# Antibody Fv mutations against an IrrE N-terminal-like domain

The target is an IrrE N-terminal-like domain-containing protein from a Caulobacteraceae bacterium.

Target sequence: MAEDHDITIAGQRWLLRFTRLKGRADGWTCYDERPPKMLVDDRLKNGQRLETVLHELAHAVLGSTISEETVTELARVQRRVLWQILRYREVPRGE

Starting Fv, numbered sequentially along each chain: VH: EVQLQESGPSLVKPSQTLSLTCSVTGDSVTRGFWSWIRKFPGNKLEYMGYIGYFGLIYYHPSLKSRISITRDTSKNQYYLQLNSVTTEDTATYYCARGQLFYWGQGTSVTVSS VL: DIVLTQSPATLSVTPGDSVSLSCRASQSVFPFLHWYQQKSHESPRLLIKYADELASGIPSRFSGSGSGTDFTLSINSVETEDFGMYFCQQGFSGPPTFGGGTKLEIK

A model of the two together, with the target as the first chain:
């Protein structure tokens, strides 16, 4: 079952969707869909889920020409700080 | 529906500046990424660069000394300037959005004396 | 830049034949491999997005497959309107790059 969230990047509505992805990619950033969207594989949990969301956000804001190496390192360091050091966690919706 | 349309001169002399306009309808040039691409005689395609969110710019390194991409949000247009052209810059020029799923019709430019 | 190598350069077929066109990438690009058709004096027309997803309005005789570095565009029962150039394009990393194309022509 898909889990959908609306987000805004520079005044533009984007869809963040957690869903089962095929293939070996953990996330997809899809600029030309309407609305544009970030897909994250719903099998990813905890810190890996956070890291993948951060990875796709970097692509969405900065464009596809930033290197995969740079985006990966940024997401890894951000997850280290947010998840591991500061202990941020998702709070279940509707509770 | 997003539509893109290129306009500008079809003939430019060597050493001059090529200036093209992309007129956009159905979306705002302030949102997403807006690209220029060219197709050479012989069907080779070359990505030239984009202007994106907040005016973020990418130029292909092979063109970096000669290319400028700008936009005018009040007209919903974005522009290509290519300085110091030679006959090797003869191509069909396209504007395109995002992942390149939306293209303009293309405009043919010849660089010749 | 990521290099895309298309083969064959030219494919001569009779309408009704089924064909496969190859695109090989210099590194893994899945799923950001897209296929376009381009006829003379026209802009590229998107056929397949994300390796295997049929674009809106494209006939079901077109299909895409592959992962990693090896991708295939298939046309089941070629029709006369299908003759023209076919390009692959990657959007995985760095500047978008394009294959050299495969010309599909009538035998």
């Amino acid at each position: 079952m898909a889990e959908d969230h609306d987000i805004t990047i520079a005044g533009q509505r984007w869809l963040l969707r957690f869903t089962r992805l095929k293939g070996r990619a953990d996330g997809w950033t899809c600029y030309d869909e309407r609305p544009p969207k970030m897909l994250v594989d719903d099998r990813l949990k905890n810190g890996q889920r956070l890291e993948t969301v951060l990875h796709e956000l970097a692509h969405a804001v900065l464009g596809s020409t930033i290197s995969e190496e740079t985006v990966t390192e940024l997401a890894r360091v951000q997850r280290r700080v947010l998840w591991q050091i500061l202990r941020y966690r998702e709070v279940p919706r509707g509770e | 529906e997003v539509q893109l349309q290129e306009s500008g001169p079809s003939l430019v002399k060597p050493s001059q500046t090529l200036s093209l306009t992309c007129s956009v309808t159905g979306d705002s040039v302030t949102r997403g990424f807006w690209s220029w691409i060219r197709k050479f005689p012989g069907n080779k395609l070359e990505y030239m660069g984009y202007i994106g969110y907040f005016g973020l710019i990418y130029y292909h390194p092979s063109l970096k000394s000669r290319i400028s991409i700008t936009r005018d949000t009040s007209k919903n247009q974005y522009y290509l300037q290519l300085n110091s052209v030679t006959t090797e810059d003869t191509a069909t020029y396209y504007c395109a959005r995002g992942q390149l799923f939306y293209w303009g019709q293309g405009t043919s430019v010849t660089v010749s004396s | 830049d990521i290099v895309l190598t298309q083969s064959p350069a030219t494919l001569s077929v009779t309408p009704g034949d089924s064909v496969s066109l190859s695109c090989r990438a210099s590194q893994s690009v899945f799923p950001f491999l897209h296929w376009y058709q381009q006829k003379s004096h026209e802009s590229p027309r998107l056929l397949i997005k994300y390796a295997d997803e049929l674009a809106s309005g494209i006939p079901s005789r077109f299909s895409g497959s592959g992962s990693g570095t090896d991708f295939t565009l298939s046309i089941n029962s070629v029709e006369t309107e299908d003759f023209g150039m076919y390009f692959c394009q990657q959007g995985f990393s760095g500047p978008p790059t394009f294959g050299g194309g495969t010309k599909l022509e009538i035998k």

All structures and binding effects here are model predictions, and experiments might show something different.

## Around Thr65 and Asp32

Q: The starting Fv is the initial reference. Its heavy-chain H:Tyr50 hydrogen-bonds to target Thr65 and the Leu62 backbone, and light-chain L:Phe32 rests on target Trp28. What does H:Y50H + L:F32M do?

A: Computed binding goes up, and this candidate becomes the reference. H:His50 lies against Thr65 without either hydrogen bond, and L:Met32 still meets Trp28. The contacts do not explain the gain.

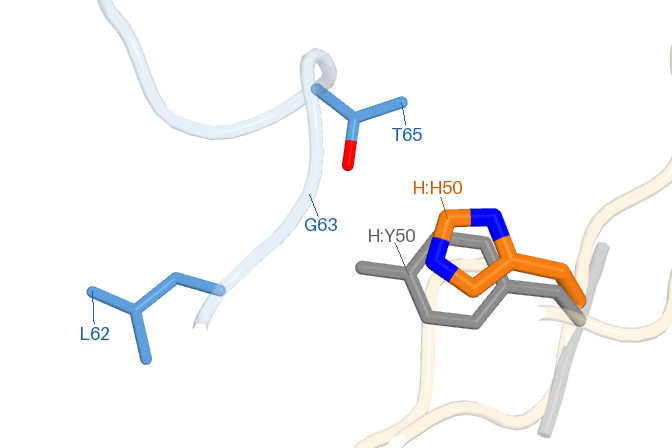
H:Y50H near target Leu62, Gly63 and Thr65, with the old side chain gray, the new one orange and target residues blue. These views use one predicted model apiece and draw its polar contacts as dashes; only those that persist from model to model count as bonds in the text.

Q: H:Gly98 grazes target Tyr31 and Asp32, while L:Pro96 has no lasting contact. How does H:G98D + L:P96L fare?

A: The pair is predicted to strengthen binding and is carried forward. H:Asp98 presses against both residues and forms a salt bridge with target Arg34, as does H:Asp27. L:Leu96 only brushes target Ser64. Pairing with Arg34 plausibly outweighs the repulsion from Asp32.

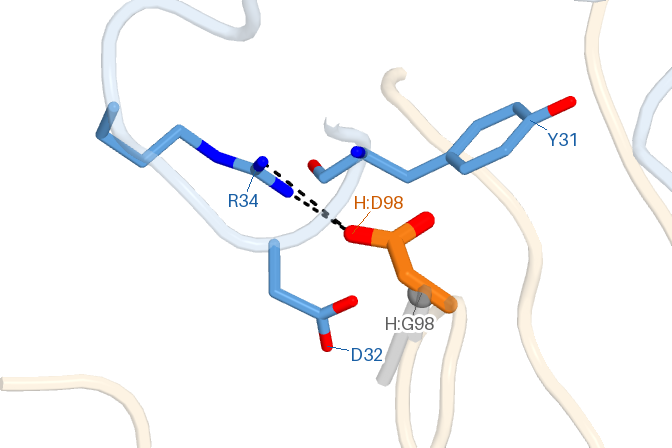
H:G98D with target Tyr31, Asp32 and Arg34.

Q: H:Leu100 scarcely reaches target Asp32, and the L:Gly91 backbone hydrogen-bonds to target Ser64. What follows from H:L100D + L:G91R?

A: Computed binding goes down sharply, so the reference stays. H:Asp100 sits against the like-charged Asp32, and L:Arg91 loses the Ser64 bond. Either could be costly.

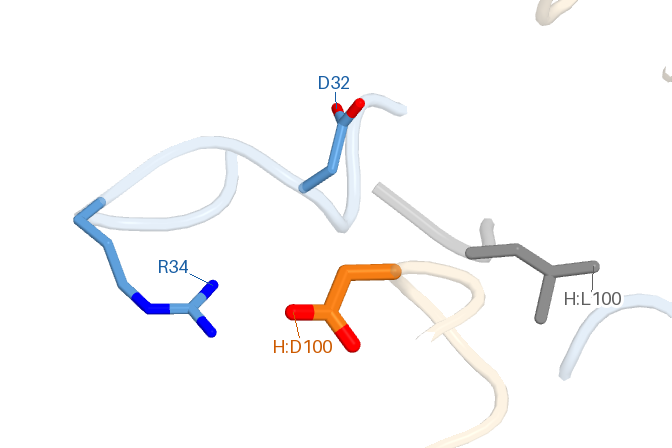
H:L100D beside target Asp32 and Arg34.

Q: H:Gln99 touches target Tyr31, hydrogen-bonds to Ser64 and uses its backbone to bond to Asp32. L:Pro31 lies on target Trp28. What about H:Q99H + L:P31F?

A: This is expected to hurt binding and is dropped. H:His99 contacts Tyr31, Gly63 and Ser64, and L:Phe31 adds target Ala25. However, the backbones of H:His99 and H:Phe101 no longer bond to Asp32, which may outweigh the added packing.

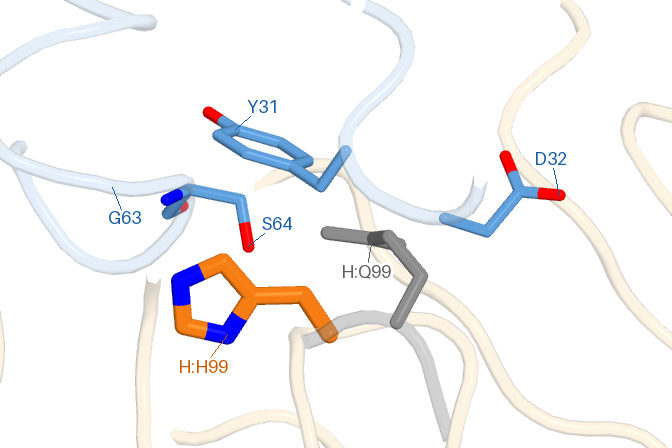
H:Q99H among target Tyr31, Asp32, Gly63 and Ser64.

## Around Trp28, Ser64 and Arg34

Q: L:Phe30 skims target Lys22, Gly23 and Trp28, and L:Tyr50 leans on target Cys30. What is the effect of L:F30G + L:Y50A?

A: The candidate is predicted to weaken binding greatly and is set aside. L:Gly30 makes no stable contact, and L:Ala50 touches Trp28 instead of Cys30. Removing two aromatic rings probably leaves this surface poorly covered.

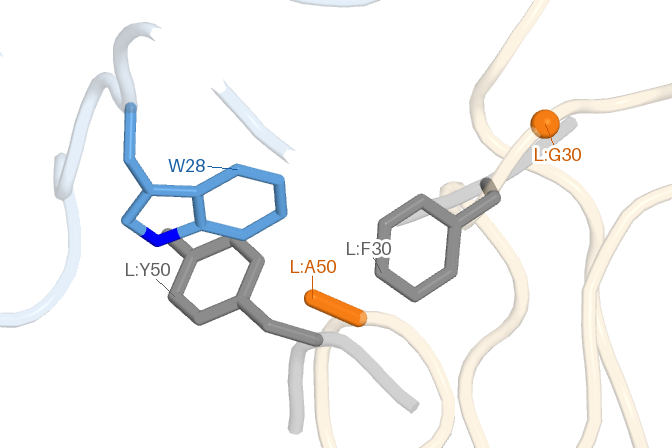
L:Y50A and L:F30G near target Trp28, with the old binder laid onto the new pose.

Q: With L:Pro31 on target Trp28 and the L:Gly91 backbone bonded to target Ser64, how does L:P31L + L:G91Y compare?

A: Computed binding goes down steeply, and neither mutation is kept. L:Leu31 retains Trp28, while L:Tyr91 packs against target Tyr31 and hydrogen-bonds to Ser64. H:Gln99 loses its own Ser64 bond, so the new ring may disturb a neighbor.

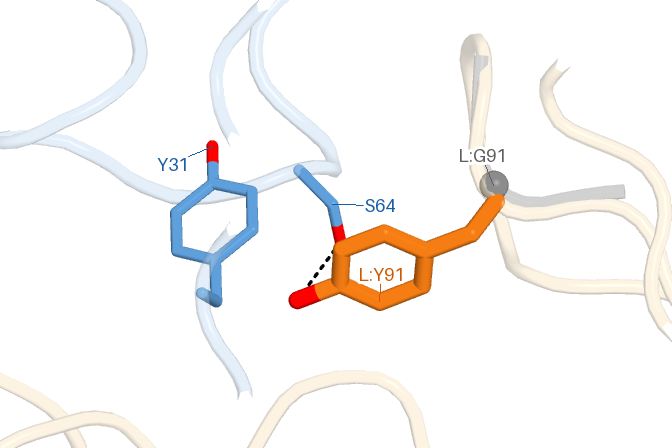
L:G91Y with target Tyr31 and Ser64.

Q: H:His50 touches target Thr65, and H:Asp98 contacts target Tyr31, Asp32 and Arg34. What happens when H:H50Y + H:D98G restores the starting residues?

A: The reversal is expected to hurt binding badly and is rejected. H:Tyr50 regains its hydrogen bonds, but both salt bridges to Arg34 vanish. Since L:Met32 and L:Leu96 remain, the heavy-chain pair evidently matters, although the share of each is unresolved.

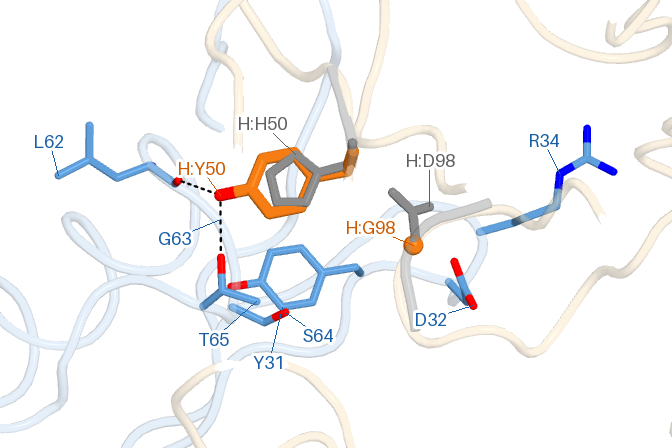
H:H50Y and H:D98G with target Tyr31, Asp32, Arg34, Leu62 and Thr65.

## Around Ala10, Gln12 and Cys30

Q: H:Arg31 lies against target Gln12, and H:Phe54 against target Ala10. What does H:R31M + H:F54Y bring?

A: Computed binding goes up, making this the new reference. H:Met31 keeps the Gln12 contact without a charge. H:Tyr54 keeps Ala10 and adds a hydrogen bond to its backbone, a plausible source of the gain, though the mutations are not tested separately.

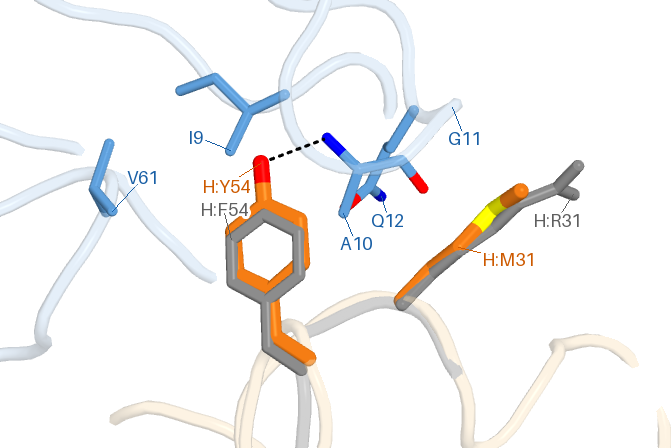
H:R31M and H:F54Y near target Ile9, Ala10, Gly11 and Gln12.

Q: H:Met31 rests on target Gln12, while H:Leu100 only grazes target Asp32. What is the result of H:M31G + H:L100S?

A: It is predicted to weaken binding, and the reference holds. H:Gly31 hardly reaches Gln12, H:Ser100 has no lasting contact, and H:Arg97 loses its bond to the Asp32 backbone. The smaller residues probably give up useful packing.

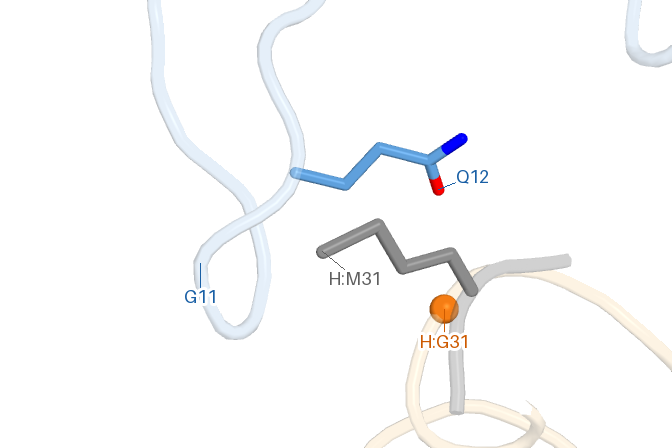
H:M31G beside target Gly11 and Gln12.

Q: H:Tyr54 touches target Ala10 and bonds to its backbone, and L:Phe92 lies on target Glu68. How does H:Y54L + L:F92R do?

A: Computed binding goes down a long way, so the pair is discarded. L:Arg92 forms salt bridges with target Glu56 and Glu68, but H:Leu54 cannot make the Ala10 bond, and H:Tyr53 loses its hydrogen bonds to target Gln12 and Trp14. The new charge pairs apparently fail to compensate.

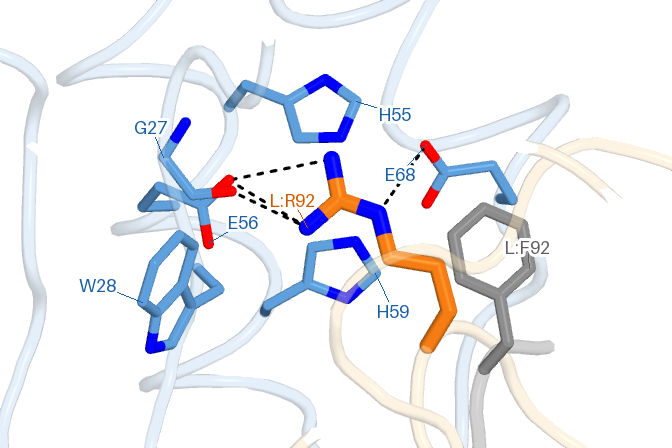
L:F92R among target Gly27, Glu56, His59 and Glu68.

Q: H:Tyr53 contacts target Ile9, Ala10, Gln12, Trp14 and Val61, hydrogen-bonding to Gln12 and Trp14. H:Tyr54 bonds to the Ala10 backbone. What comes of H:Y53M + H:Y54F?

A: A large drop in computed binding rules this candidate out. H:Met53 keeps only Ile9, Ala10 and Val61, and H:Phe54 merely touches Ala10. All three hydrogen bonds go, suggesting that this site rewards hydroxyl groups as well as nonpolar bulk.

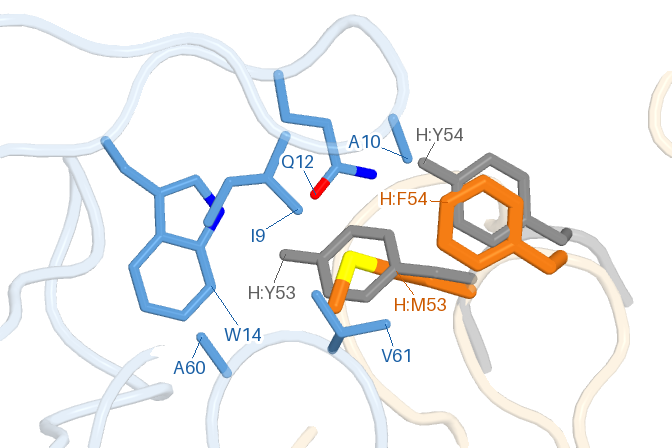
H:Y53M and H:Y54F with target Ile9, Ala10, Gln12, Trp14 and Val61.

Q: H:Tyr54 bonds to the target Ala10 backbone, and L:Tyr50 covers target Cys30. What about H:Y54F + L:Y50D?

A: This is expected to hurt binding severely and is not adopted. H:Phe54 loses the bond, L:Asp50 makes no stable contact, and H:Gln99 and L:Gly91 both release target Ser64. Earlier references tolerate H:Phe54, so replacing the ring on Cys30 with a charge may be the larger cost.

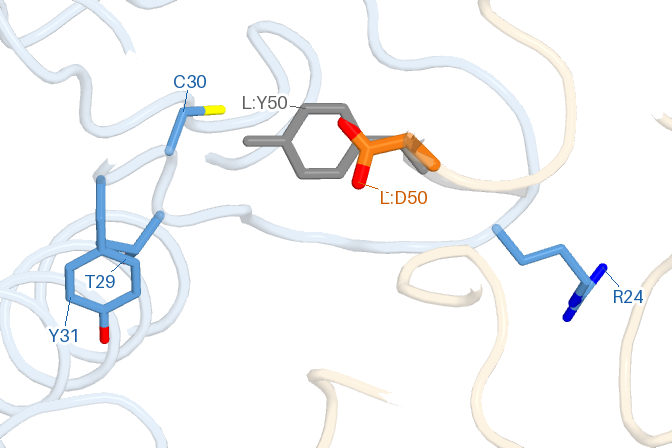
L:Y50D near target Arg24, Thr29, Cys30 and Tyr31.

## Around Tyr31 and its neighbors

Q: H:Phe33 spans target Tyr31, Leu62 and Gly63, and L:Pro31 sits on target Trp28. What does H:F33I + L:P31L change?

A: Computed binding goes down markedly, leaving the reference in place. H:Ile33 reaches only Tyr31, L:Leu31 trades Trp28 for target Lys22, and H:Tyr53 loses several contacts. A short, branched side chain probably cannot span what the ring does, though L:P31L may contribute.

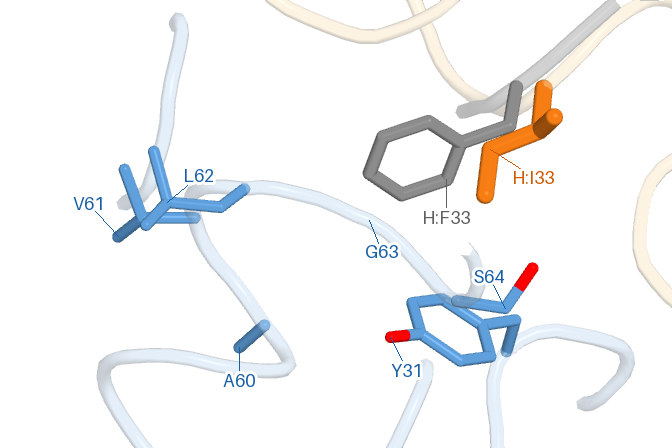
H:F33I with target Tyr31, Leu62 and Gly63.

Q: H:Asp98 pairs with target Arg34 beside Asp32, and the L:Gly91 backbone bonds to target Ser64. How does H:D98R + L:G91L turn out?

A: It is predicted to weaken binding substantially and is dropped. H:Arg98 bonds to Ser64 and, through its backbone, to Asp32, but the Arg34 salt bridge is gone. L:Leu91 has no lasting contact, and the Fv shifts, losing packing on target Thr65. Charge reversal and added bulk could both be responsible.

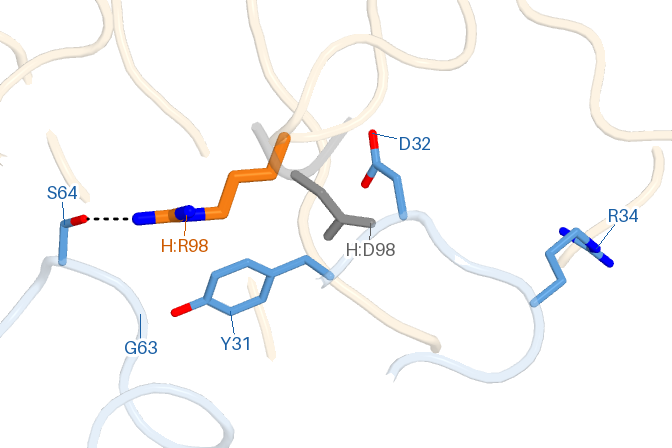
H:D98R among target Tyr31, Asp32, Arg34 and Ser64.

Q: H:Tyr54 touches and bonds to target Ala10, while H:Phe101 lies on target Asp32 and bonds to it through the backbone. What is the outcome of H:Y54E + H:F101Y?

A: Computed binding goes down heavily, and the reference is retained. The complex cannot be placed reliably, so its contacts offer no explanation. A charge near the nonpolar Ile9 and Ala10 may be unwelcome, but this is speculation.

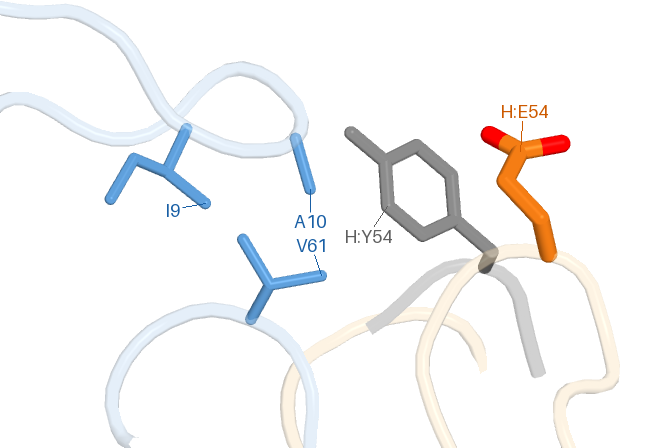
H:Y54E near target Ile9, Ala10 and Val61.

## The whole interface

The best design carries H:R31M + H:Y50H + H:F54Y + H:G98D + L:F32M + L:P96L. Its computed binding is far stronger than that of the starting Fv, and its interface is modelled with confidence.

Its sequence: VH: EVQLQESGPSLVKPSQTLSLTCSVTGDSVTMGFWSWIRKFPGNKLEYMGHIGYYGLIYYHPSLKSRISITRDTSKNQYYLQLNSVTTEDTATYYCARDQLFYWGQGTSVTVSS VL: DIVLTQSPATLSVTPGDSVSLSCRASQSVFPMLHWYQQKSHESPRLLIKYADELASGIPSRFSGSGSGTDFTLSINSVETEDFGMYFCQQGFSGPLTFGGGTKLEIK

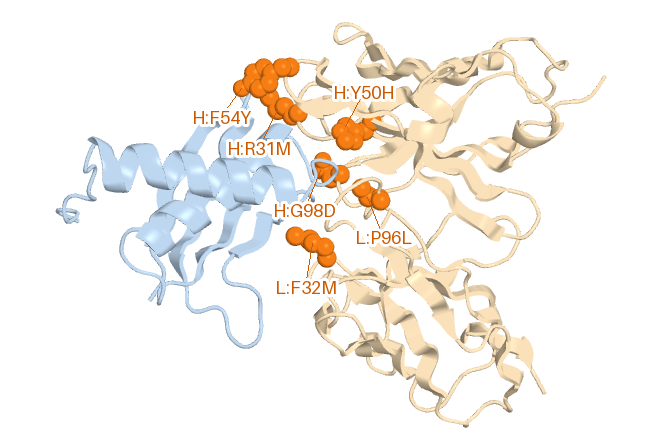
The whole final complex, with the target pale blue, the binder pale orange and side chains that differ from the start as orange spheres.

Because the mutations come in pairs, preferences at single positions are inferences. Around target Ala10, Gln12 and Trp14, the predictions favor H:Tyr53 and H:Tyr54, whose rings pack while their hydroxyls make hydrogen bonds, with a long side chain such as H:Met31 alongside. They favor an aromatic H:Phe33 across target Tyr31, Leu62 and Gly63, and H:His50 against Thr65.

At target Arg34 they favor the acidic H:Asp98, supported by H:Asp27, while H:Gln99 and H:Phe101 hold Asp32 through backbone bonds. The light chain does best with L:Pro31 and L:Met32 on target Trp28, rings at L:Tyr50 and L:Phe92 on Cys30 and Glu68, and the tiny L:Gly91 by Ser64.

The predictions argue against bulk at light position 91, an acid at heavy position 100, and removing the interface rings or replacing them with charges. A new salt bridge or hydrogen bond does not guarantee better computed binding, especially when neighboring contacts are lost.